A tyrosine sits beside a proline in a loop of the target, the Rho termination protein from Macrococcus, just ahead of a group of helices rich in leucine and glutamate. That loop and those helices form the site for a series of nanobody designs. None of these binders has been made or assayed, so their structures and binding effects are all predictions.

The target sequence: MAKTKLTGTVLTYWEDLQDNDRAYNMRDTFPHAEVGYEVTDERMHELASKHNKRGQKLININESAEETEEVTDPYADLTVTELKELAKERELEGYSKLNREDLIALLEK

The starting nanobody: QVQLVESGGGLVQPGGSLRLSCAASGFTFRLYNMTWVRQAPGKGPEWIAVIYLNGQIRRTDSTKGRFTISRDNAKNTLYLQMTSLKPEDTALYYCAKNYRTRSPYDIDYRGPGTQVTVSS

This is the structural model for those sequences.
């Protein structure tokens, strides 16, 4: 397995069982400089997604200087009705009277 | 419920091409980002590319220029066009539905996958 060149910023307190329960606090850099195992790109993306054993994002992967594409606001093409449709499908509550900005903030929580 | 069914995999020689398809149902396809992920034998999952609901894409550097993600919202179908295939591309390829829109990596659901084997 190849060692990752990525780094991430920790979003919440957690302990890395693969590194002898090393504790990470919010805003720490992952991997720790003295990490005791080879952290892969797959591990980085797993921790940055909901598809891990914790069911929540634990890190944000830091953008590298090599980031080559800029994505414009992906919500720009959606109407308020479509944003509410998304909120409904996600079984969120309290969206019916929200303006566009507050709808988007809810969808991104 | 959400269903993602991949197809189009198979055995192909190095340098060859394949087009993977993913039929989606159980959600409003056009409103979600969609992702391809692959997993080689004995390895963890590898993110390949995402296509945003508005058609914009991002892709992993390792496959840039060889793999092109696309979607057809009228058919609820996601595609991955693969060219110049190499033995290291051998993997199970998964279609995935994203959850949050601004994140390119926020995968909600994966299908069962379709096998791609690149060998002479």
């Amino acid at each position: 397995m190849a060692k990752t060149k990525l780094t991430g910023t920790v979003l919440t307190y957690w302990e890395d069982l693969q590194d002898n329960d090393r504790a990470y606090n919010m805003r720490d850099t992952f991997p720790h400089a003295e990490v005791g195992y080879e952290v892969t790109d797959e591990r980085m993306h797993e921790l940055a997604s909901k598809h891990n054993k914790r069911g929540q994002k634990l890190i944000n992967i830091n953008e590298s200087a090599e980031e080559t594409e800029e994505v414009t606001d992906p919500y720009a093409d959606l109407t308020v009705t479509e944003l509410k449709e998304l909120a409904k499908e996600r079984e969120l509550e309290g969206y019916s009277k929200l303006n566009r900005e507050d709808l988007i903030a809810l969808l991104e929580k | 419920q959400v269903q993602l069914v991949e197809s189009g995999g198979g055995l192909v020689q190095p340098g060859g091409s394949l087009r993977l398809s993913c039929a989606a149902s159980g959600f409003t396809f056009r409103l979600y980002n969609m992702t391809w992920v692959r997993q080689a034998p004995g390895k963890g999952p590898e993110w390949i590319a995402v296509i945003y609901l508005n058609g914009q894409i991002r892709r992993t550097d390792s496959t840039k220029g060889r793999f092109t993600i696309s979607r057809d919202n009228a058919k609820n179908t996601l595609y991955l066009q693969m060219t110049s295939l190499k033995p290291e591309d051998t993997a199970l390829y998964y279609c995935a539905k994203n959850y949050r829109t601004r994140s390119p990596y926020d995968i909600d659901y994966r299908g069962p996958g379709t096998q791609v084997t690149v060998s002479s």

Numbering runs sequentially along each chain and follows no antibody scheme. At the outset, the binder's CDR1 lies against the target helix bearing Glu82, Leu86 and Glu89, CDR2 follows the loop around Val71, and CDR3 meets Pro74, Tyr75, Arg90 and Glu108. Each design is compared with the parent sequence, the best one up to that point.

I107S, in CDR3, appears to impair predicted binding to the target. The binder's Ile107 has no consistent contact with the target, yet with serine there the complex cannot be placed reliably. The contacts do not explain this, though the isoleucine may help support the loop's shape.

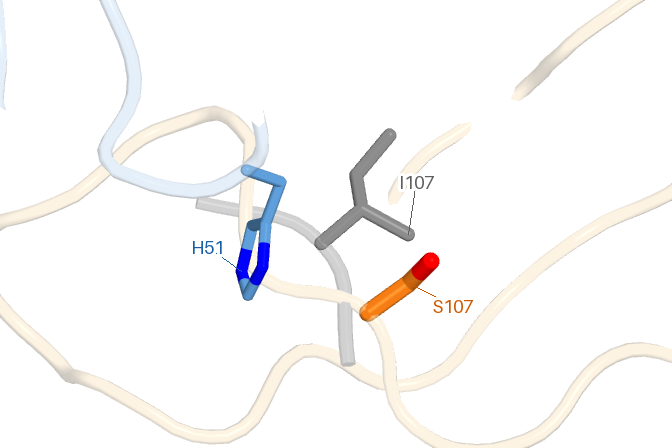
I107S is shown with the target's His51, with the old side chain in gray, the new one in orange and the target in blue. Each close-up shows one of several predicted models, with close polar atoms joined by dashes; the discussion ignores those that don't recur across predictions.

R58Y, in CDR2, has essentially no effect on predicted binding. The arginine rests against the target's Val71, whereas the tyrosine only grazes it, and the binder shifts so that its Tyr52 and Gln56 also leave that valine. Packing here seems fairly forgiving, and the parent sequence stays as it is.

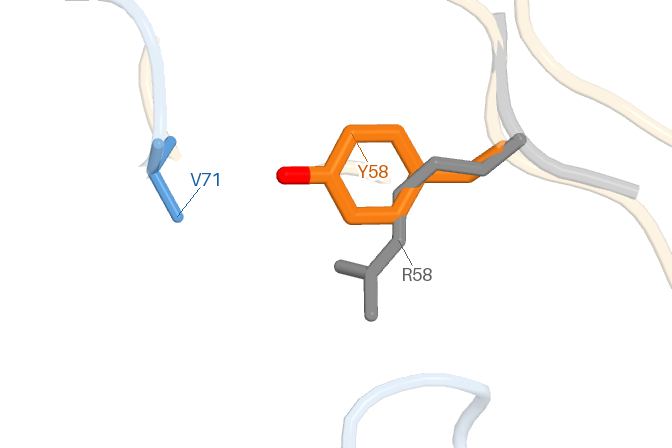
R58Y is shown beside the target's Val71.

What is modeled in this case is T101F, and it appears to impair binding. The binder's Thr101, in CDR3, nestles against the target's Pro74 and Tyr75, hydrogen bonding to Tyr75 and, through its backbone, to Glu108. Phenylalanine yields no dependable arrangement, probably because its ring is too large for that space.

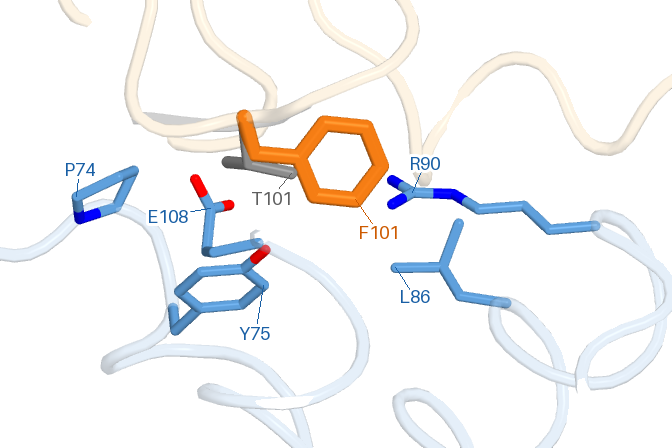
T101F is shown among the target's Pro74, Tyr75, Arg90 and Glu108.

Combining L31F with R102P weakens predicted binding. Leu31 in CDR1 lies on the target's Leu78, Glu85 and Leu86, while Arg102 in CDR3 touches Tyr75 and makes a backbone hydrogen bond to Glu108. The variant has no well-defined position on the target. Proline lacks an amide hydrogen and restricts the backbone, which makes it a plausible culprit, but this design cannot separate the substitutions.

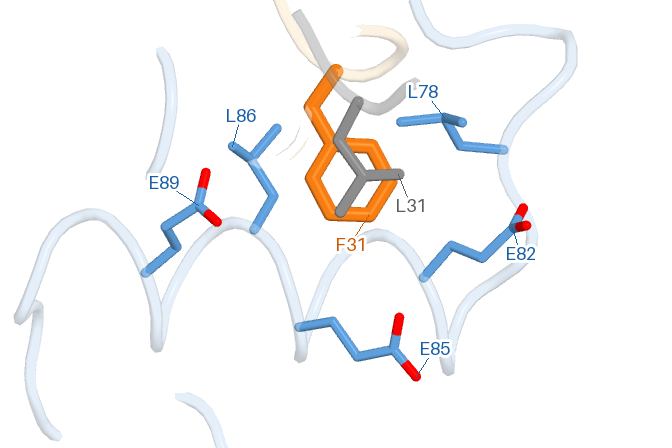
L31F is shown with the target's Leu78, Glu82, Glu85, Leu86 and Glu89.

L31Y appears to improve binding in the model. The tyrosine keeps the leucine's contacts with the target's Leu78, Glu85 and Leu86, reaches Glu82, and hydrogen bonds to Glu85. A broad ring probably suits this surface of leucines and the aliphatic stems of glutamates. As the binder resettles, its Asn54 meets the target's Pro74 and its Arg100 meets Lys109, while its Arg102 leaves Tyr75. This design becomes the parent sequence.

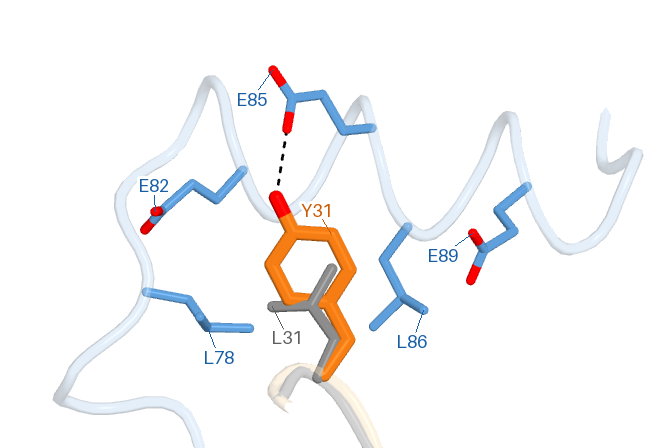
L31Y is shown with the target's Leu78, Glu82, Glu85, Leu86 and Glu89.

Here Y31L and T101N are modeled together, and they appear to impair binding severely. No trustworthy complex emerges. Returning to leucine undoes the previous gain on the helix, and asparagine puts a longer polar side chain where threonine fits against the target's Pro74 and Tyr75. Both may contribute, and neither is kept.

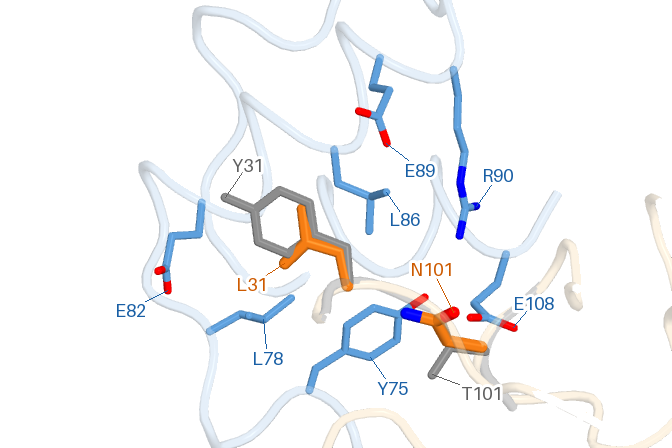
Y31L and T101N are shown with the target's Tyr75, Leu78, Leu86 and Glu108.

Y31F together with T101S appears to improve predicted binding. The binder's Phe31 covers the same target residues as the tyrosine, without the hydrogen bond to Glu85. Its Ser101 retains the packing against the target's Pro74 and Tyr75 and the backbone bond to Glu108, though in this shifted complex it makes no hydrogen bond to Tyr75. Both substitutions enter the parent sequence. Since phenylalanine is accommodated at position 31, proline now looks the likelier cause of the setback with L31F and R102P.

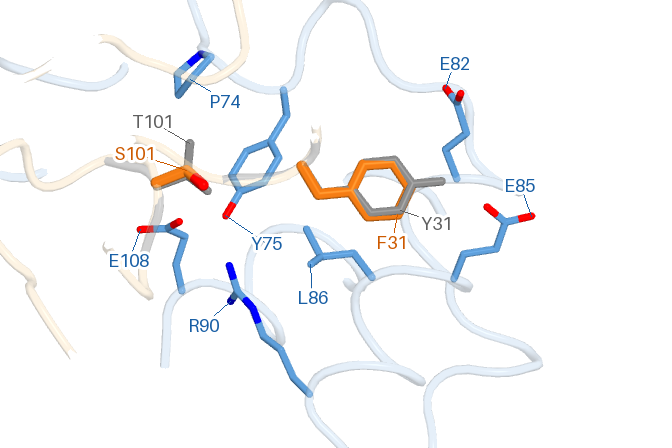
Y31F and T101S are shown with the target's Pro74, Tyr75, Glu85, Leu86 and Glu108.

S101T weakens predicted binding. Threonine restores the hydrogen bond to the target's Tyr75, and the binder moves so that its Arg58 bonds to the backbone of the target's Glu69, yet serine is still preferred and stays. This design isolates position 101 and shows that serine is beneficial in its own right. The contacts give no clear reason, but a tight space that penalizes even an extra methyl group would also fit the results with phenylalanine and asparagine.

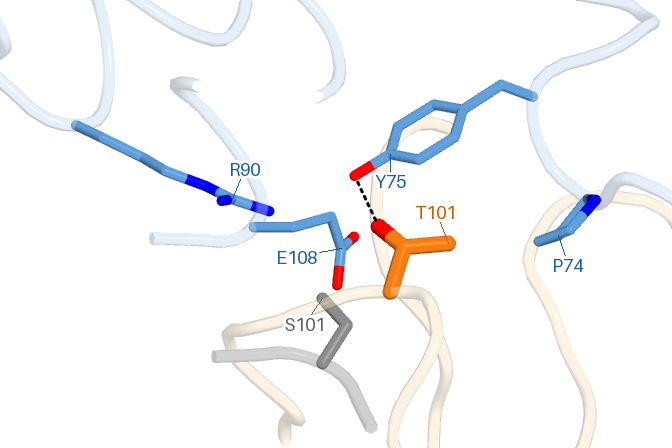
S101T is shown among the target's Pro74, Tyr75, Arg90 and Glu108.

The substitution modeled here is Y99D, in CDR3, and it appears to impair binding greatly. Like the tyrosine, the aspartate lies against the target's Arg90 and bonds to it through the backbone, and it even adds a salt bridge. The binder shifts, gaining contacts through its Tyr32, Leu53 and Asn54, while its Ser101 comes away from the target's Tyr75. The contacts alone hardly account for so large a loss. Perhaps the ring is needed for support, or a carboxylate is unwelcome near such an acidic surface.

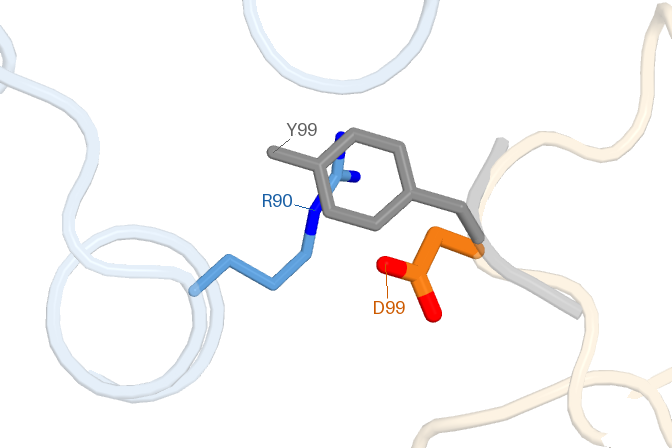
Y99D is shown beside the target's Arg90.

R102Y appears to improve binding in the computed complex. In the parent sequence, Arg102 touches the target's Pro74 and Glu108. Tyrosine keeps those contacts and the backbone bond to Glu108 while extending onto Tyr75 and Ile104, and the binder's Arg58 settles against the target's Glu69. This partly hydrophobic patch may suit an uncharged side chain better than arginine, despite the nearby glutamate. Tyr102 is carried forward.

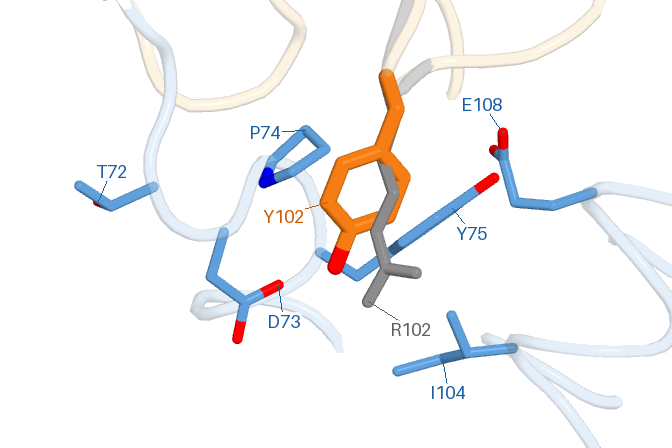
R102Y is shown with the target's Pro74, Tyr75, Ile104 and Glu108.

Pairing F31R with Y52V sharply weakens predicted binding. The binder's Arg31 forms a salt bridge with the target's Glu85 and still touches Leu86, but gives up Leu78 and Glu82. Its Val52, in CDR2, keeps contact with the target's Val71 and adds Pro74. In the rearranged complex, the binder's Leu53 loses its packing against Pro74 and Leu78, as does its Arg100 against Glu108. Poorer hydrophobic coverage is a reasonable explanation, although the blame cannot be assigned to either substitution alone.

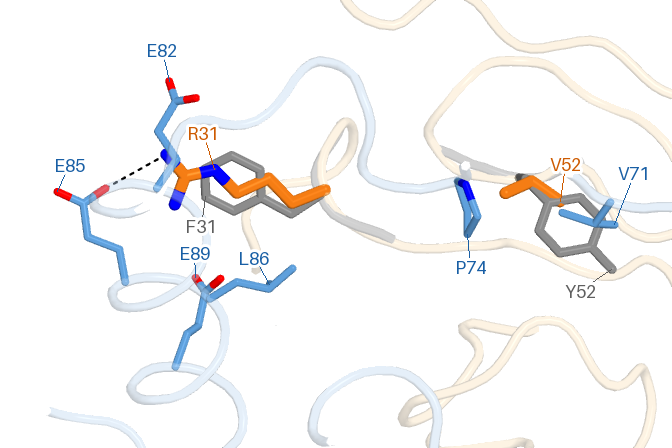
F31R and Y52V are shown with the target's Val71, Pro74, Glu85 and Leu86.

What is modeled in this design is R100D, and it appears to impair binding severely. Arg100, in CDR3, lies along the target's Glu108 and hydrogen bonds to the backbone of Lys109 at the end of the chain. With aspartate, no convincing binding mode is found. It is probably too short to reach as the arginine does, and its charge is likely to be repelled by the glutamate.

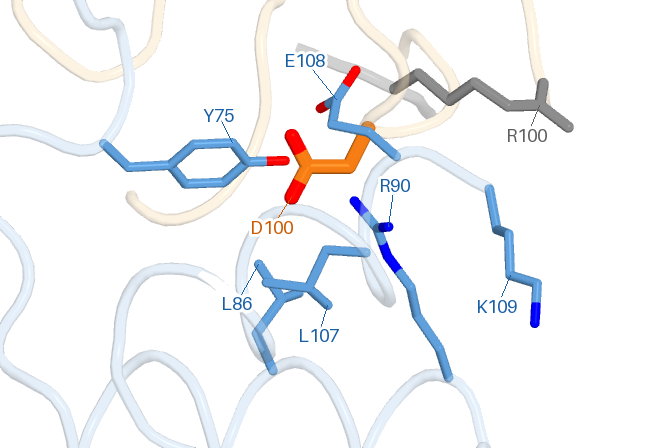
R100D is shown with the target's Arg90, Leu107, Glu108 and Lys109.

Y102V appears to have little effect on predicted binding. Valine keeps the packing and backbone bond with the target's Glu108 but lets go of Pro74, Tyr75 and Ile104, and the binder's Arg58 slips off Glu69. The ring's wider reach therefore seems dispensable, and the benefit of R102Y may owe more to replacing arginine with an uncharged residue that can still make the backbone bond. The parent sequence retains tyrosine.

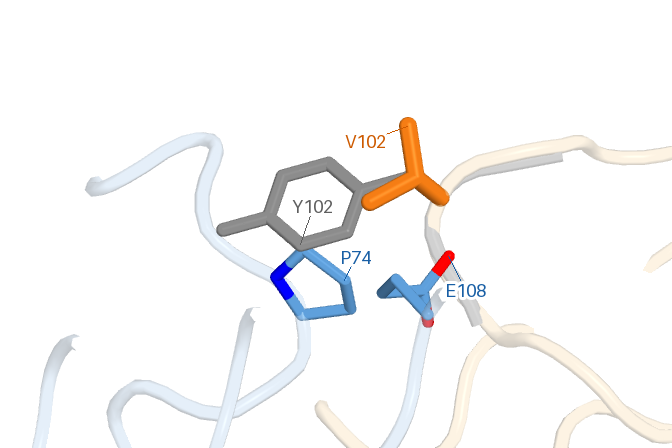
Y102V is shown with the target's Pro74 and Glu108.

T28S combined with Y52H weakens binding in the model. Ser28, in CDR1, reproduces the threonine's side-chain and backbone hydrogen bonds to the target's Glu89, and His52 touches Val71 as the tyrosine does. The differences arise elsewhere, as the binder shifts: its Phe31 leaves the target's Glu85, and its Asn54 loses a hydrogen bond to the backbone of Asp73. The cost may thus be indirect, and it could come from either substitution.

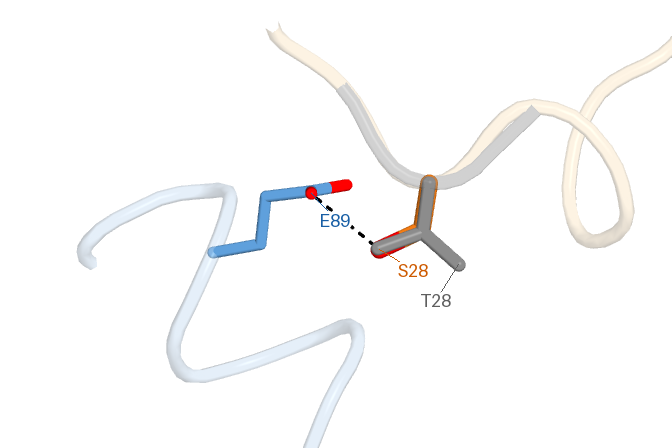
T28S is shown beside the target's Glu89.

When L53W is modeled, it appears to impair binding greatly. Leu53, in CDR2, bridges the target's Pro74 and Leu78, and with tryptophan the binder cannot be positioned with any certainty. Both side chains are hydrophobic, so the bulk and shape of the indole are the likely problem.

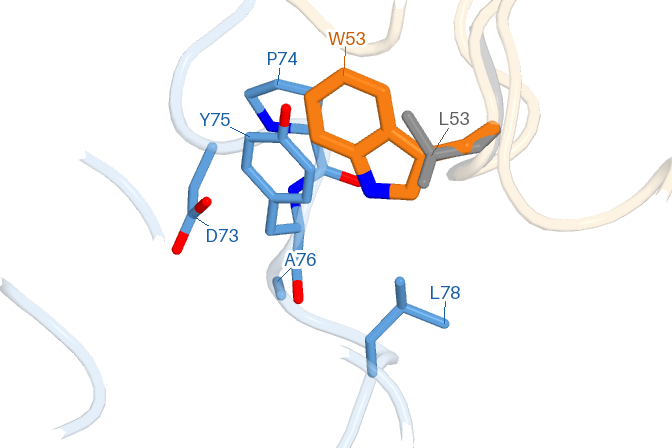
L53W is shown with the target's Asp73, Pro74, Tyr75 and Leu78.

N54H appears to leave predicted binding about the same. The asparagine, in CDR2, hydrogen bonds to the backbone of the target's Asp73, whereas histidine bonds to the backbone and side chain of Thr72. Both touch Pro74, though with histidine the binder's Arg58 loses contact with the target's Glu69. One polar attachment to the loop seems to stand in for another, and the substitution is not adopted.

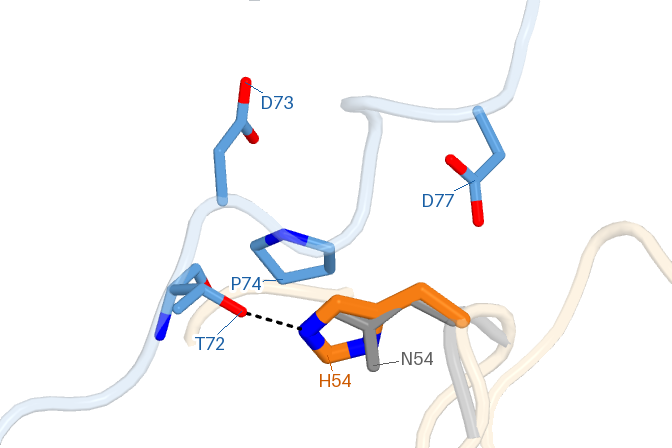
N54H is shown with the target's Thr72, Asp73, Pro74 and Asp77.

The best design of the series carries L31F, T101S and R102Y, and it is predicted to bind far better than the starting nanobody, with a confidently modeled interface.

Its sequence: QVQLVESGGGLVQPGGSLRLSCAASGFTFRFYNMTWVRQAPGKGPEWIAVIYLNGQIRRTDSTKGRFTISRDNAKNTLYLQMTSLKPEDTALYYCAKNYRSYSPYDIDYRGPGTQVTVSS

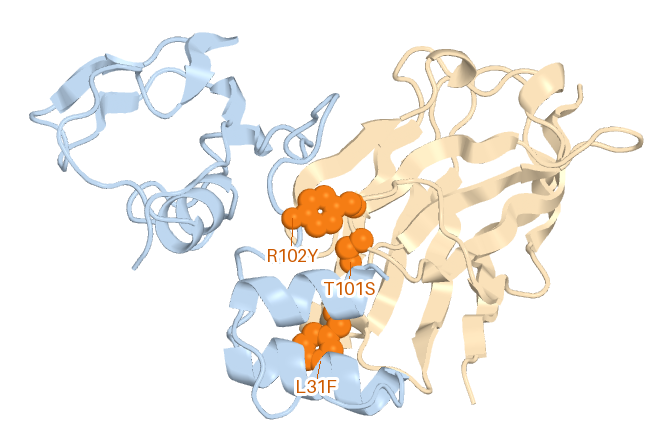
The whole complex is shown with the target in pale blue, the binder in pale orange and the side chains changed by L31F, T101S and R102Y as orange spheres.

Against this target, the predictions favor an aromatic residue at binder position 31, spread over the target's Leu78, Glu82, Glu85 and Leu86, and a small serine at 101, tucked against Pro74 and Tyr75. At 102 they favor an uncharged residue, tyrosine or valine, that preserves the backbone bond to the target's Glu108. They also favor keeping the binder's Tyr99 against Arg90, its Arg100 beside Glu108 and Lys109, its Leu53 on Pro74 and Leu78, and its Ile107, despite that residue's lack of a steady contact. The binder's Thr28 and Tyr52 are safest left together, while positions 54 and 58 allow some variation.

The models argue against extra bulk at 53 or 101, aspartate at 99 or 100, and probably proline at 102. They also discourage trading an aromatic ring for a salt bridge: although this site is rich in charge, predicted binding seems to depend more on a good fit than on added polar bonds.